The site on this target, a NIF system FeS cluster assembly NifU N-terminal domain-containing protein, sets greasy helical side chains beside loops rich in polar groups. A nanobody binding here has to cover the former without stranding the latter away from water. All structures and effects below come from computer predictions of the interface, and none is measured.

Target: MFSPRVIDNYLKPRNLKEISDPHGVSVITGPCGDTMYIGLKIDKDRIVEIGFLTDGCGPTVACGSVLSQLALGKTITEAAALNQETLLIALGGLPESHLHCAKLAVDTLHQALKNCENQGGESNAKG

Starting nanobody: QVQLVETGGGLVQAGGSLRLSCAASGNTSGINLMGWYRQAPGKQRELVAAIFNEGDTYYADSVQGRFTISRDNAKNAVYLQMNSLTPEDTAVYFCNANVRDRGPLFRRYDYWGQGTQVTVSS

Both chains are numbered sequentially, without an antibody numbering scheme. Every mutation is in the nanobody, and each round is compared with the running best.

## Round 1: Leu33

What does isoleucine do in place of Leu33, a CDR1 residue resting on the target's helical Tyr10 and Leu11? Computed binding goes down, and Leu33 stays. No reliable binding arrangement emerges; branching closer to the backbone may fit this helix poorly.

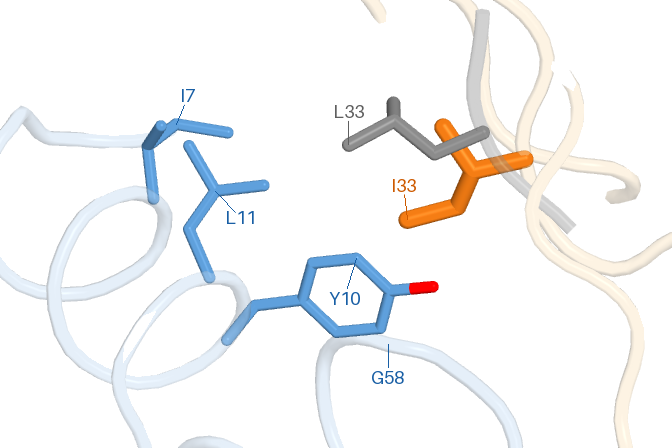
Isoleucine replaces Leu33 near target Ile7, Tyr10 and Leu11, with the old side chain gray, the new one orange and target residues blue. In every panel, a dashed line is a polar contact in that particular model; the text counts only contacts that most of the models share.

## Round 2: Asn32

Neighbouring Asn32 hydrogen-bonds to target Tyr10, so how does glutamate fare in its place? Predicted binding is improved, and Glu32 joins the running best. The bond persists and the nanobody's Arg108 gains one to Tyr10, although its Phe52 leaves target Gly58. A carboxylate may be a better partner for the tyrosine hydroxyl.

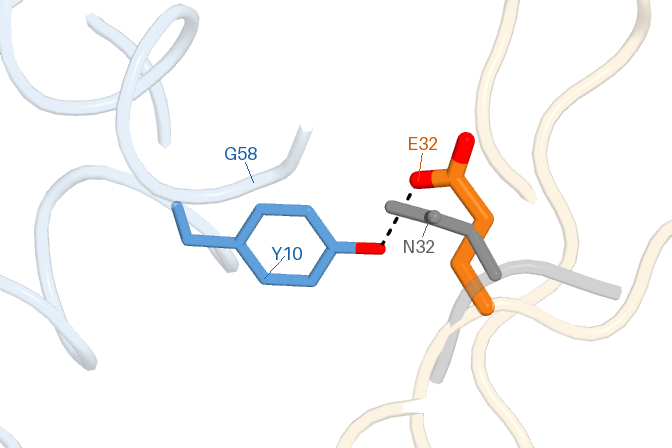
Glutamate replaces Asn32 near target Tyr10 and Gly58.

## Round 3: Asp56

In CDR2, Asp56 lies against target Phe2 and hydrogen-bonds to target His98. What happens with alanine in its place? Computed binding falls sharply, so Asp56 remains. The nanobody can no longer be placed with confidence, plausibly because a methyl group cannot bond to the histidine.

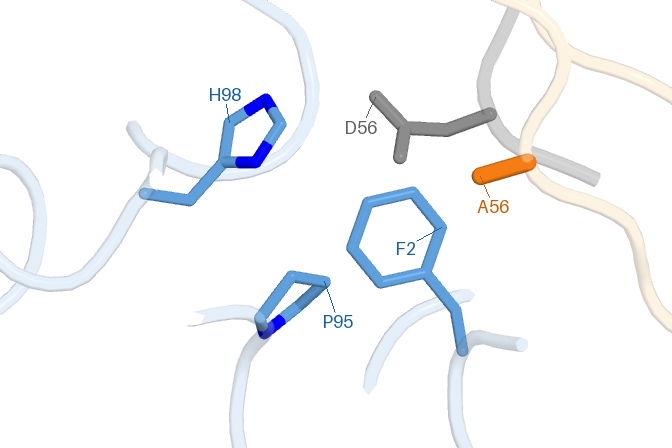
Alanine replaces Asp56 near target Phe2, Pro95 and His98.

## Round 4: Asn98

How does leucine behave in place of Asn98, a CDR3 residue now touching target Leu11? The modelled interface improves, and Leu98 is carried forward. It settles against target Tyr10, while Leu33 loses target Leu11 and Arg108 loses its recently gained bond. Nonpolar contact with the ring may outweigh those losses.

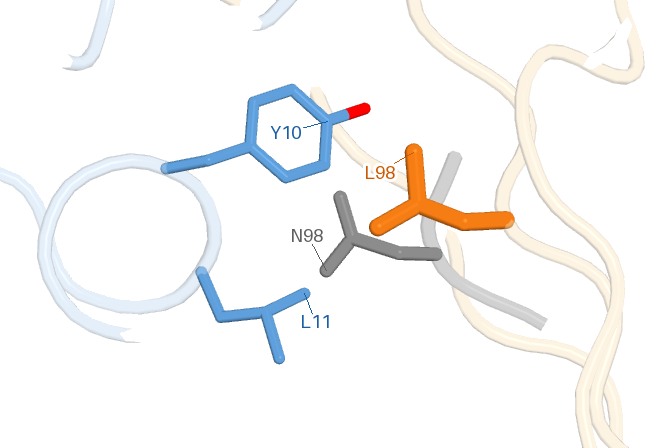
Leucine replaces Asn98 near target Tyr10 and Leu11.

## Round 5: Asp56, Tyr58, Leu98 and Arg102

What follows from glutamate in place of Asp56, threonine in place of Tyr58, valine in place of Leu98 and tyrosine in place of Arg102? On the target, Asp56 meets Phe2 and His98, Tyr58 covers Ser3, Pro4 and Ile7, Leu98 touches Tyr10, and Arg102 bonds to the Asp55 backbone.

The set is predicted to be very harmful and is dropped. With no dependable structure and several contacts disturbed at once, no single mutation can be blamed.

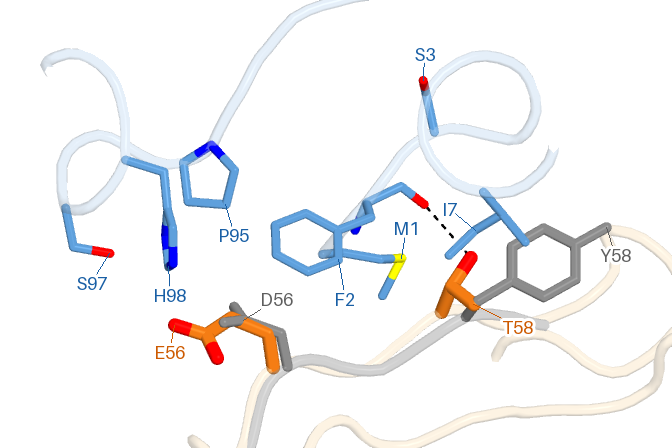
Glutamate replaces Asp56 and threonine replaces Tyr58 near target Phe2, Ile7 and His98.

## Round 6: Phe106

Phe106 in CDR3 only grazes target Leu16. What does proline do in its place? Predicted binding is reduced, and Phe106 stays. Proline makes no lasting target contact; so little contact is lost that a change in loop shape may be responsible.

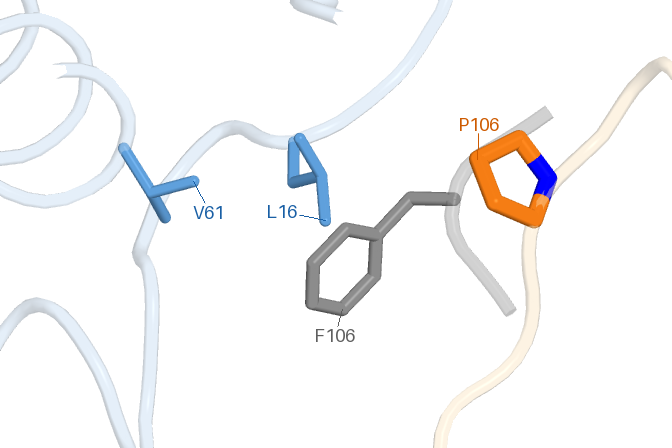
Proline replaces Phe106 near target Leu16 and Val61.

## Round 7: Leu105

What about arginine in place of Leu105, which has no consistent contact with the target? Computed binding goes up, and Arg105 enters the running best. It has no consistent partner either, so contacts do not explain the gain, though attraction to nearby target Glu18 is conceivable.

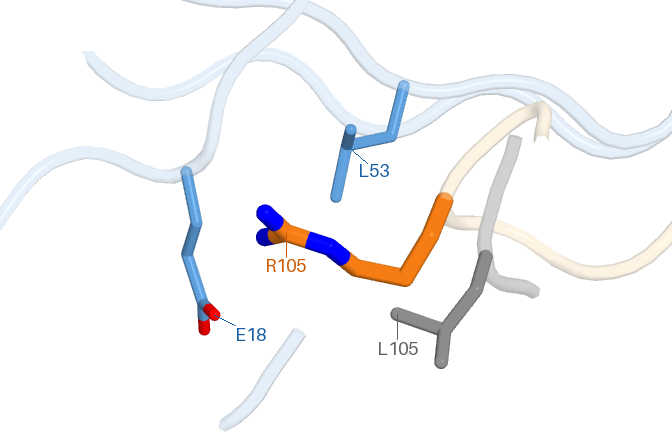
Arginine replaces Leu105 near target Glu18 and Leu53.

## Round 8: Phe52, Arg102, Arg105 and Phe106

What comes of arginine in place of Phe52, histidine in place of Arg102, and lysine in place of both Arg105 and Phe106? On the target, Phe52 sits against Phe2, Ile7 and Tyr10, Arg102 skims Asp55 to Cys57, Arg105 holds nothing steadily, and Phe106 now rests on Leu16.

The modelled interface deteriorates badly, and all four are discarded. The nanobody docks differently, with Arg52 just brushing target Tyr10 and Leu11 and the other three making no stable contact. Charge in a greasy patch is a plausible cause, but is not tested alone.

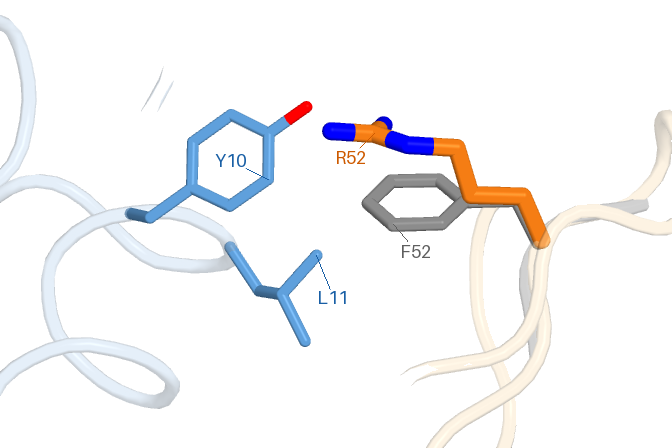
Arginine replaces Phe52 near target Tyr10 and Leu11, with the old binder laid onto the new pose.

## Round 9: Phe106

How does leucine do in place of Phe106, whose ring leans on target Leu16? It is predicted to be harmful, and the running best stands. Leu106 meets target Asp55 instead. Arg100 gains a bond to the target's Thr54 backbone and Arg108 reaches its Pro13, but Arg108 releases its Leu11 and Glu32 stops packing against its Tyr10. This looser hold on the helix may explain the decline.

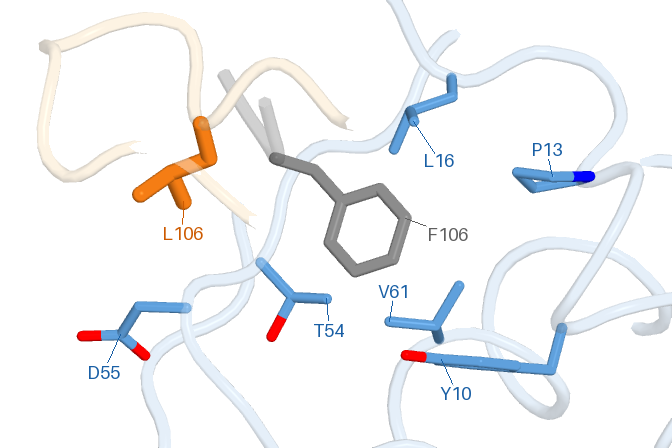
Leucine replaces Phe106 near target Leu16, Thr54 and Asp55.

## Round 10: Leu98, Gly103, Pro104 and Phe106

What happens to CDR3 with asparagine in place of Leu98, serine in place of Gly103, leucine in place of Pro104 and proline in place of Phe106? Leu98 and Phe106 contact target Tyr10 and Leu16 respectively, Pro104 grazes target Leu53, and Gly103 has no regular partner.

Predicted binding is improved, and all four pass into the running best. Leu104 lies on the target's strand residues Thr35 and Thr54, while the other three touch only lightly. Arg105 forms a salt bridge with target Glu18, and Leu33 gains target Ile7 and Leu11, though Arg108 loses that leucine. Since proline alone fared poorly and this set undoes round 4, the loop's residues probably work in combination.

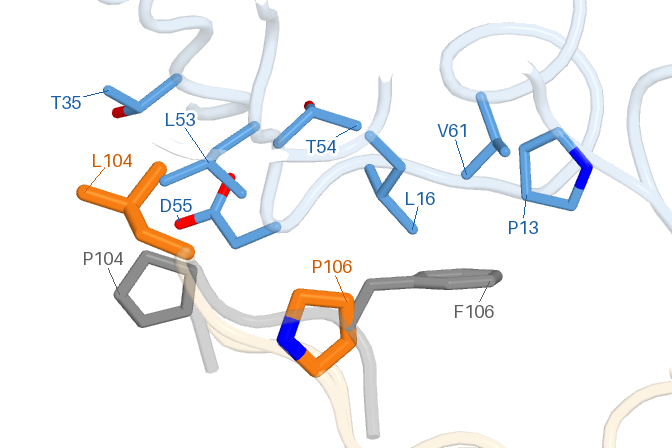
Proline replaces Phe106 and leucine replaces Pro104 near target Leu16, Thr35 and Thr54.

## Round 11: Arg108

Arg108 lies along target Tyr10 and hydrogen-bonds to its backbone. What does phenylalanine offer in its place? Computed binding goes down, so arginine is retained. The ring touches target Tyr10, Pro13 and Leu16, but wider packing apparently cannot replace the hydrogen bond.

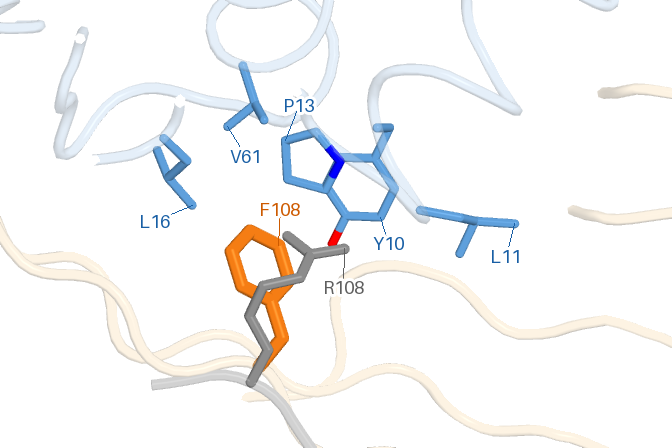
Phenylalanine replaces Arg108 near target Tyr10, Pro13 and Leu16.

## Round 12: Leu33

How does tyrosine fare in place of Leu33, now nestled against target Ile7, Tyr10 and Leu11? Predicted binding is greatly reduced, and Leu33 stays. Tyrosine keeps Tyr10 and Leu11 but loses Ile7, and Glu32 no longer packs against Tyr10. Together with round 1, this suggests a space that suits leucine's particular shape.

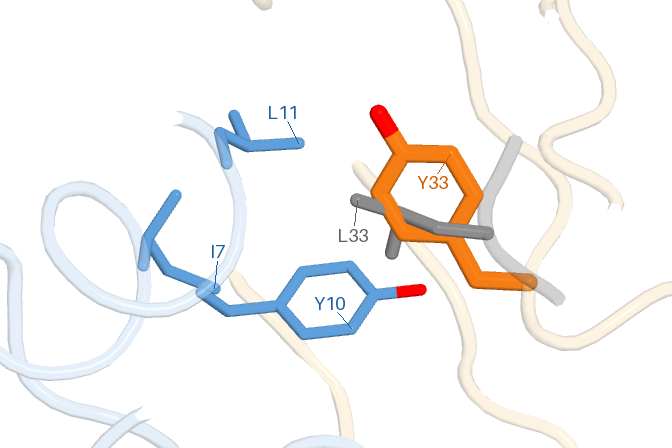
Tyrosine replaces Leu33 near target Ile7, Tyr10 and Leu11.

## Round 13: Ser29

What is the effect of phenylalanine in place of Ser29, a CDR1 residue with no steady hold on the target? It is predicted to be harmless but brings no clear gain, so serine remains. The ring finds no partner either, probably because this position lies outside the interface.

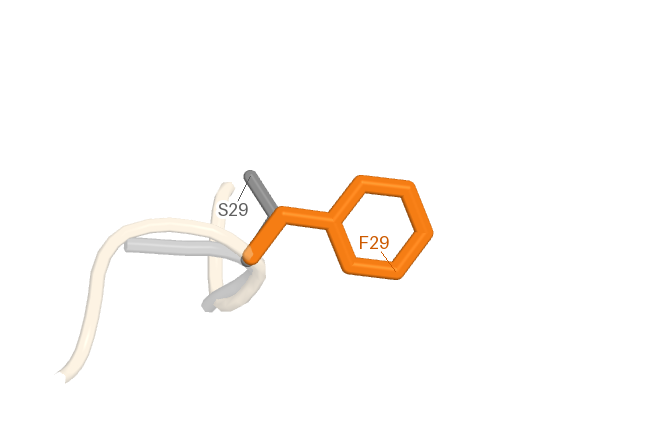
Phenylalanine replaces Ser29, with no target residue close enough to be drawn.

## Round 14: Ser103

Ser103 lightly touches target Thr54 and Asp55. What happens with glycine in its place? The modelled interface deteriorates, and serine is kept. Glycine makes the same light contacts, while Pro106 gains target Leu16 and Arg108 another bond to target Tyr10. Contacts leave the decline unexplained; glycine may make the loop too flexible.

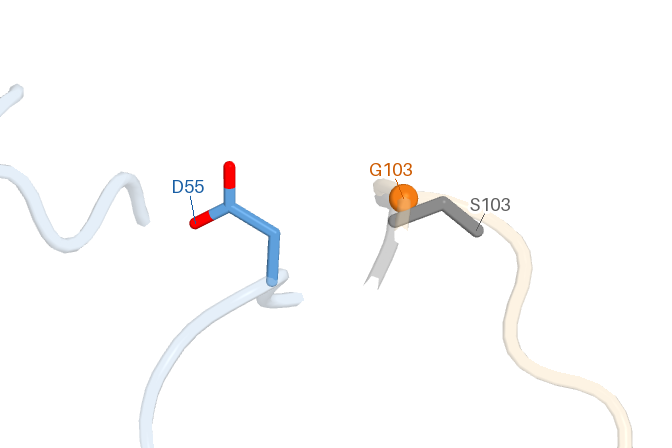
Glycine replaces Ser103 near target Asp55.

## Round 15: Ser29, Gly30, Tyr58 and Arg108

What results from serine in place of Gly30 and phenylalanine in place of Ser29, Tyr58 and Arg108? Ser29 and Gly30 have no lasting contacts, Tyr58 covers target Ser3, Pro4 and Ile7, and Arg108 lies on target Tyr10 and bonds to its backbone.

Computed binding goes down, and none is adopted. Positions 29 and 30 stay unengaged, and Phe58 keeps tyrosine's contacts. Phe108 spreads over target Tyr10, Pro13, Leu16 and Val61, while Arg100 gains Val61 and Pro106 gains Leu16. Round 11 makes the lost arginine bond the likeliest cause.

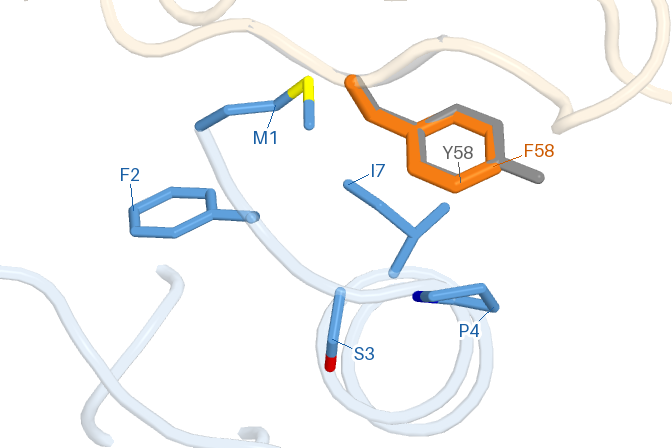
Phenylalanine replaces Tyr58 near target Ser3, Pro4 and Ile7.

## Round 16: Glu32, Tyr58, Ser103 and Arg108

What comes of methionine in place of Glu32, valine in place of Tyr58, tyrosine in place of Ser103 and threonine in place of Arg108? Glu32 and Arg108 both touch and bond to target Tyr10, Tyr58 covers target Ser3, Pro4 and Ile7, and Ser103 skims target Thr54 and Asp55.

Predicted binding is severely reduced, and the running best is unchanged. No trustworthy complex emerges. Lost bonds and a missing ring could all contribute, but their effects cannot be separated.

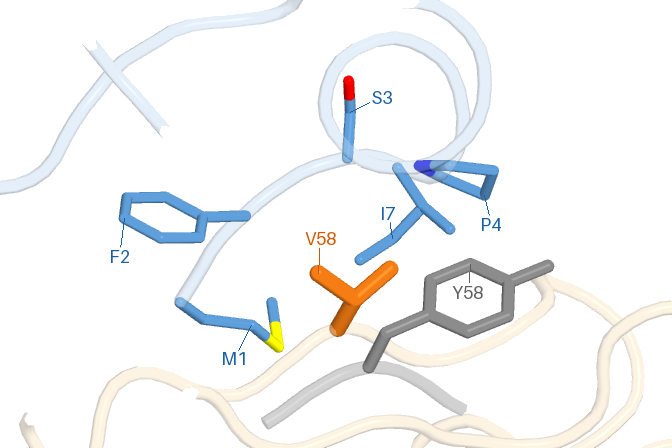
Valine replaces Tyr58 near target Ser3, Pro4 and Ile7.

## What this target wants

The best design overall comes from round 10, with a confidently modelled interface and predicted binding far above the start. It carries Glu32, Ser103, Leu104, Arg105 and Pro106, with position 98 back to asparagine.

Final nanobody: QVQLVETGGGLVQAGGSLRLSCAASGNTSGIELMGWYRQAPGKQRELVAAIFNEGDTYYADSVQGRFTISRDNAKNAVYLQMNSLTPEDTAVYFCNANVRDRSLRPRRYDYWGQGTQVTVSS

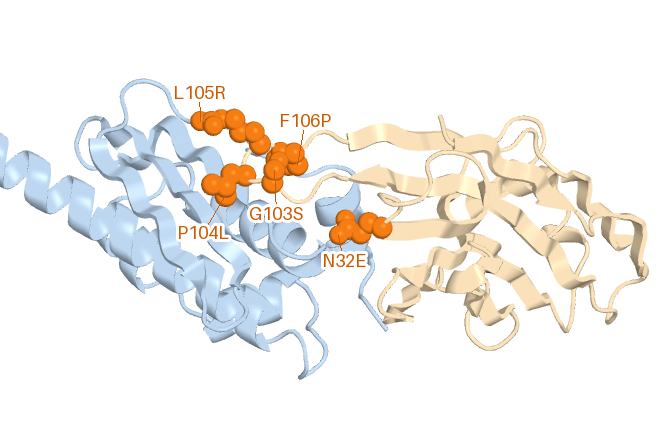
The final complex shows the target in pale blue, the nanobody in pale orange and side chains that differ from the start as orange spheres.

The predictions favor a close nonpolar cover for the target's N-terminal region, from Phe2 to Leu11. The nanobody provides it with leucine at 33 and aromatic rings at 52 and 58, though those rings are changed only within groups. Hydrogen bonds border this patch: Glu32 to target Tyr10, Arg108 to the Tyr10 backbone, Asp56 to target His98, and the Thr57 backbone to that of target Phe2.

In CDR3, the predictions favor a combination: Arg100 bonded to the target's Gly56 backbone, serine at 103, leucine at 104 against the target's strands, and arginine at 105 facing target Glu18. The best choices at 98 and 106 appear to depend on the rest of the loop.

They disfavor isoleucine or tyrosine at 33, alanine at 56, glycine at 103 in the final loop, and trading the hydrogen bond of Arg108 for more greasy contact.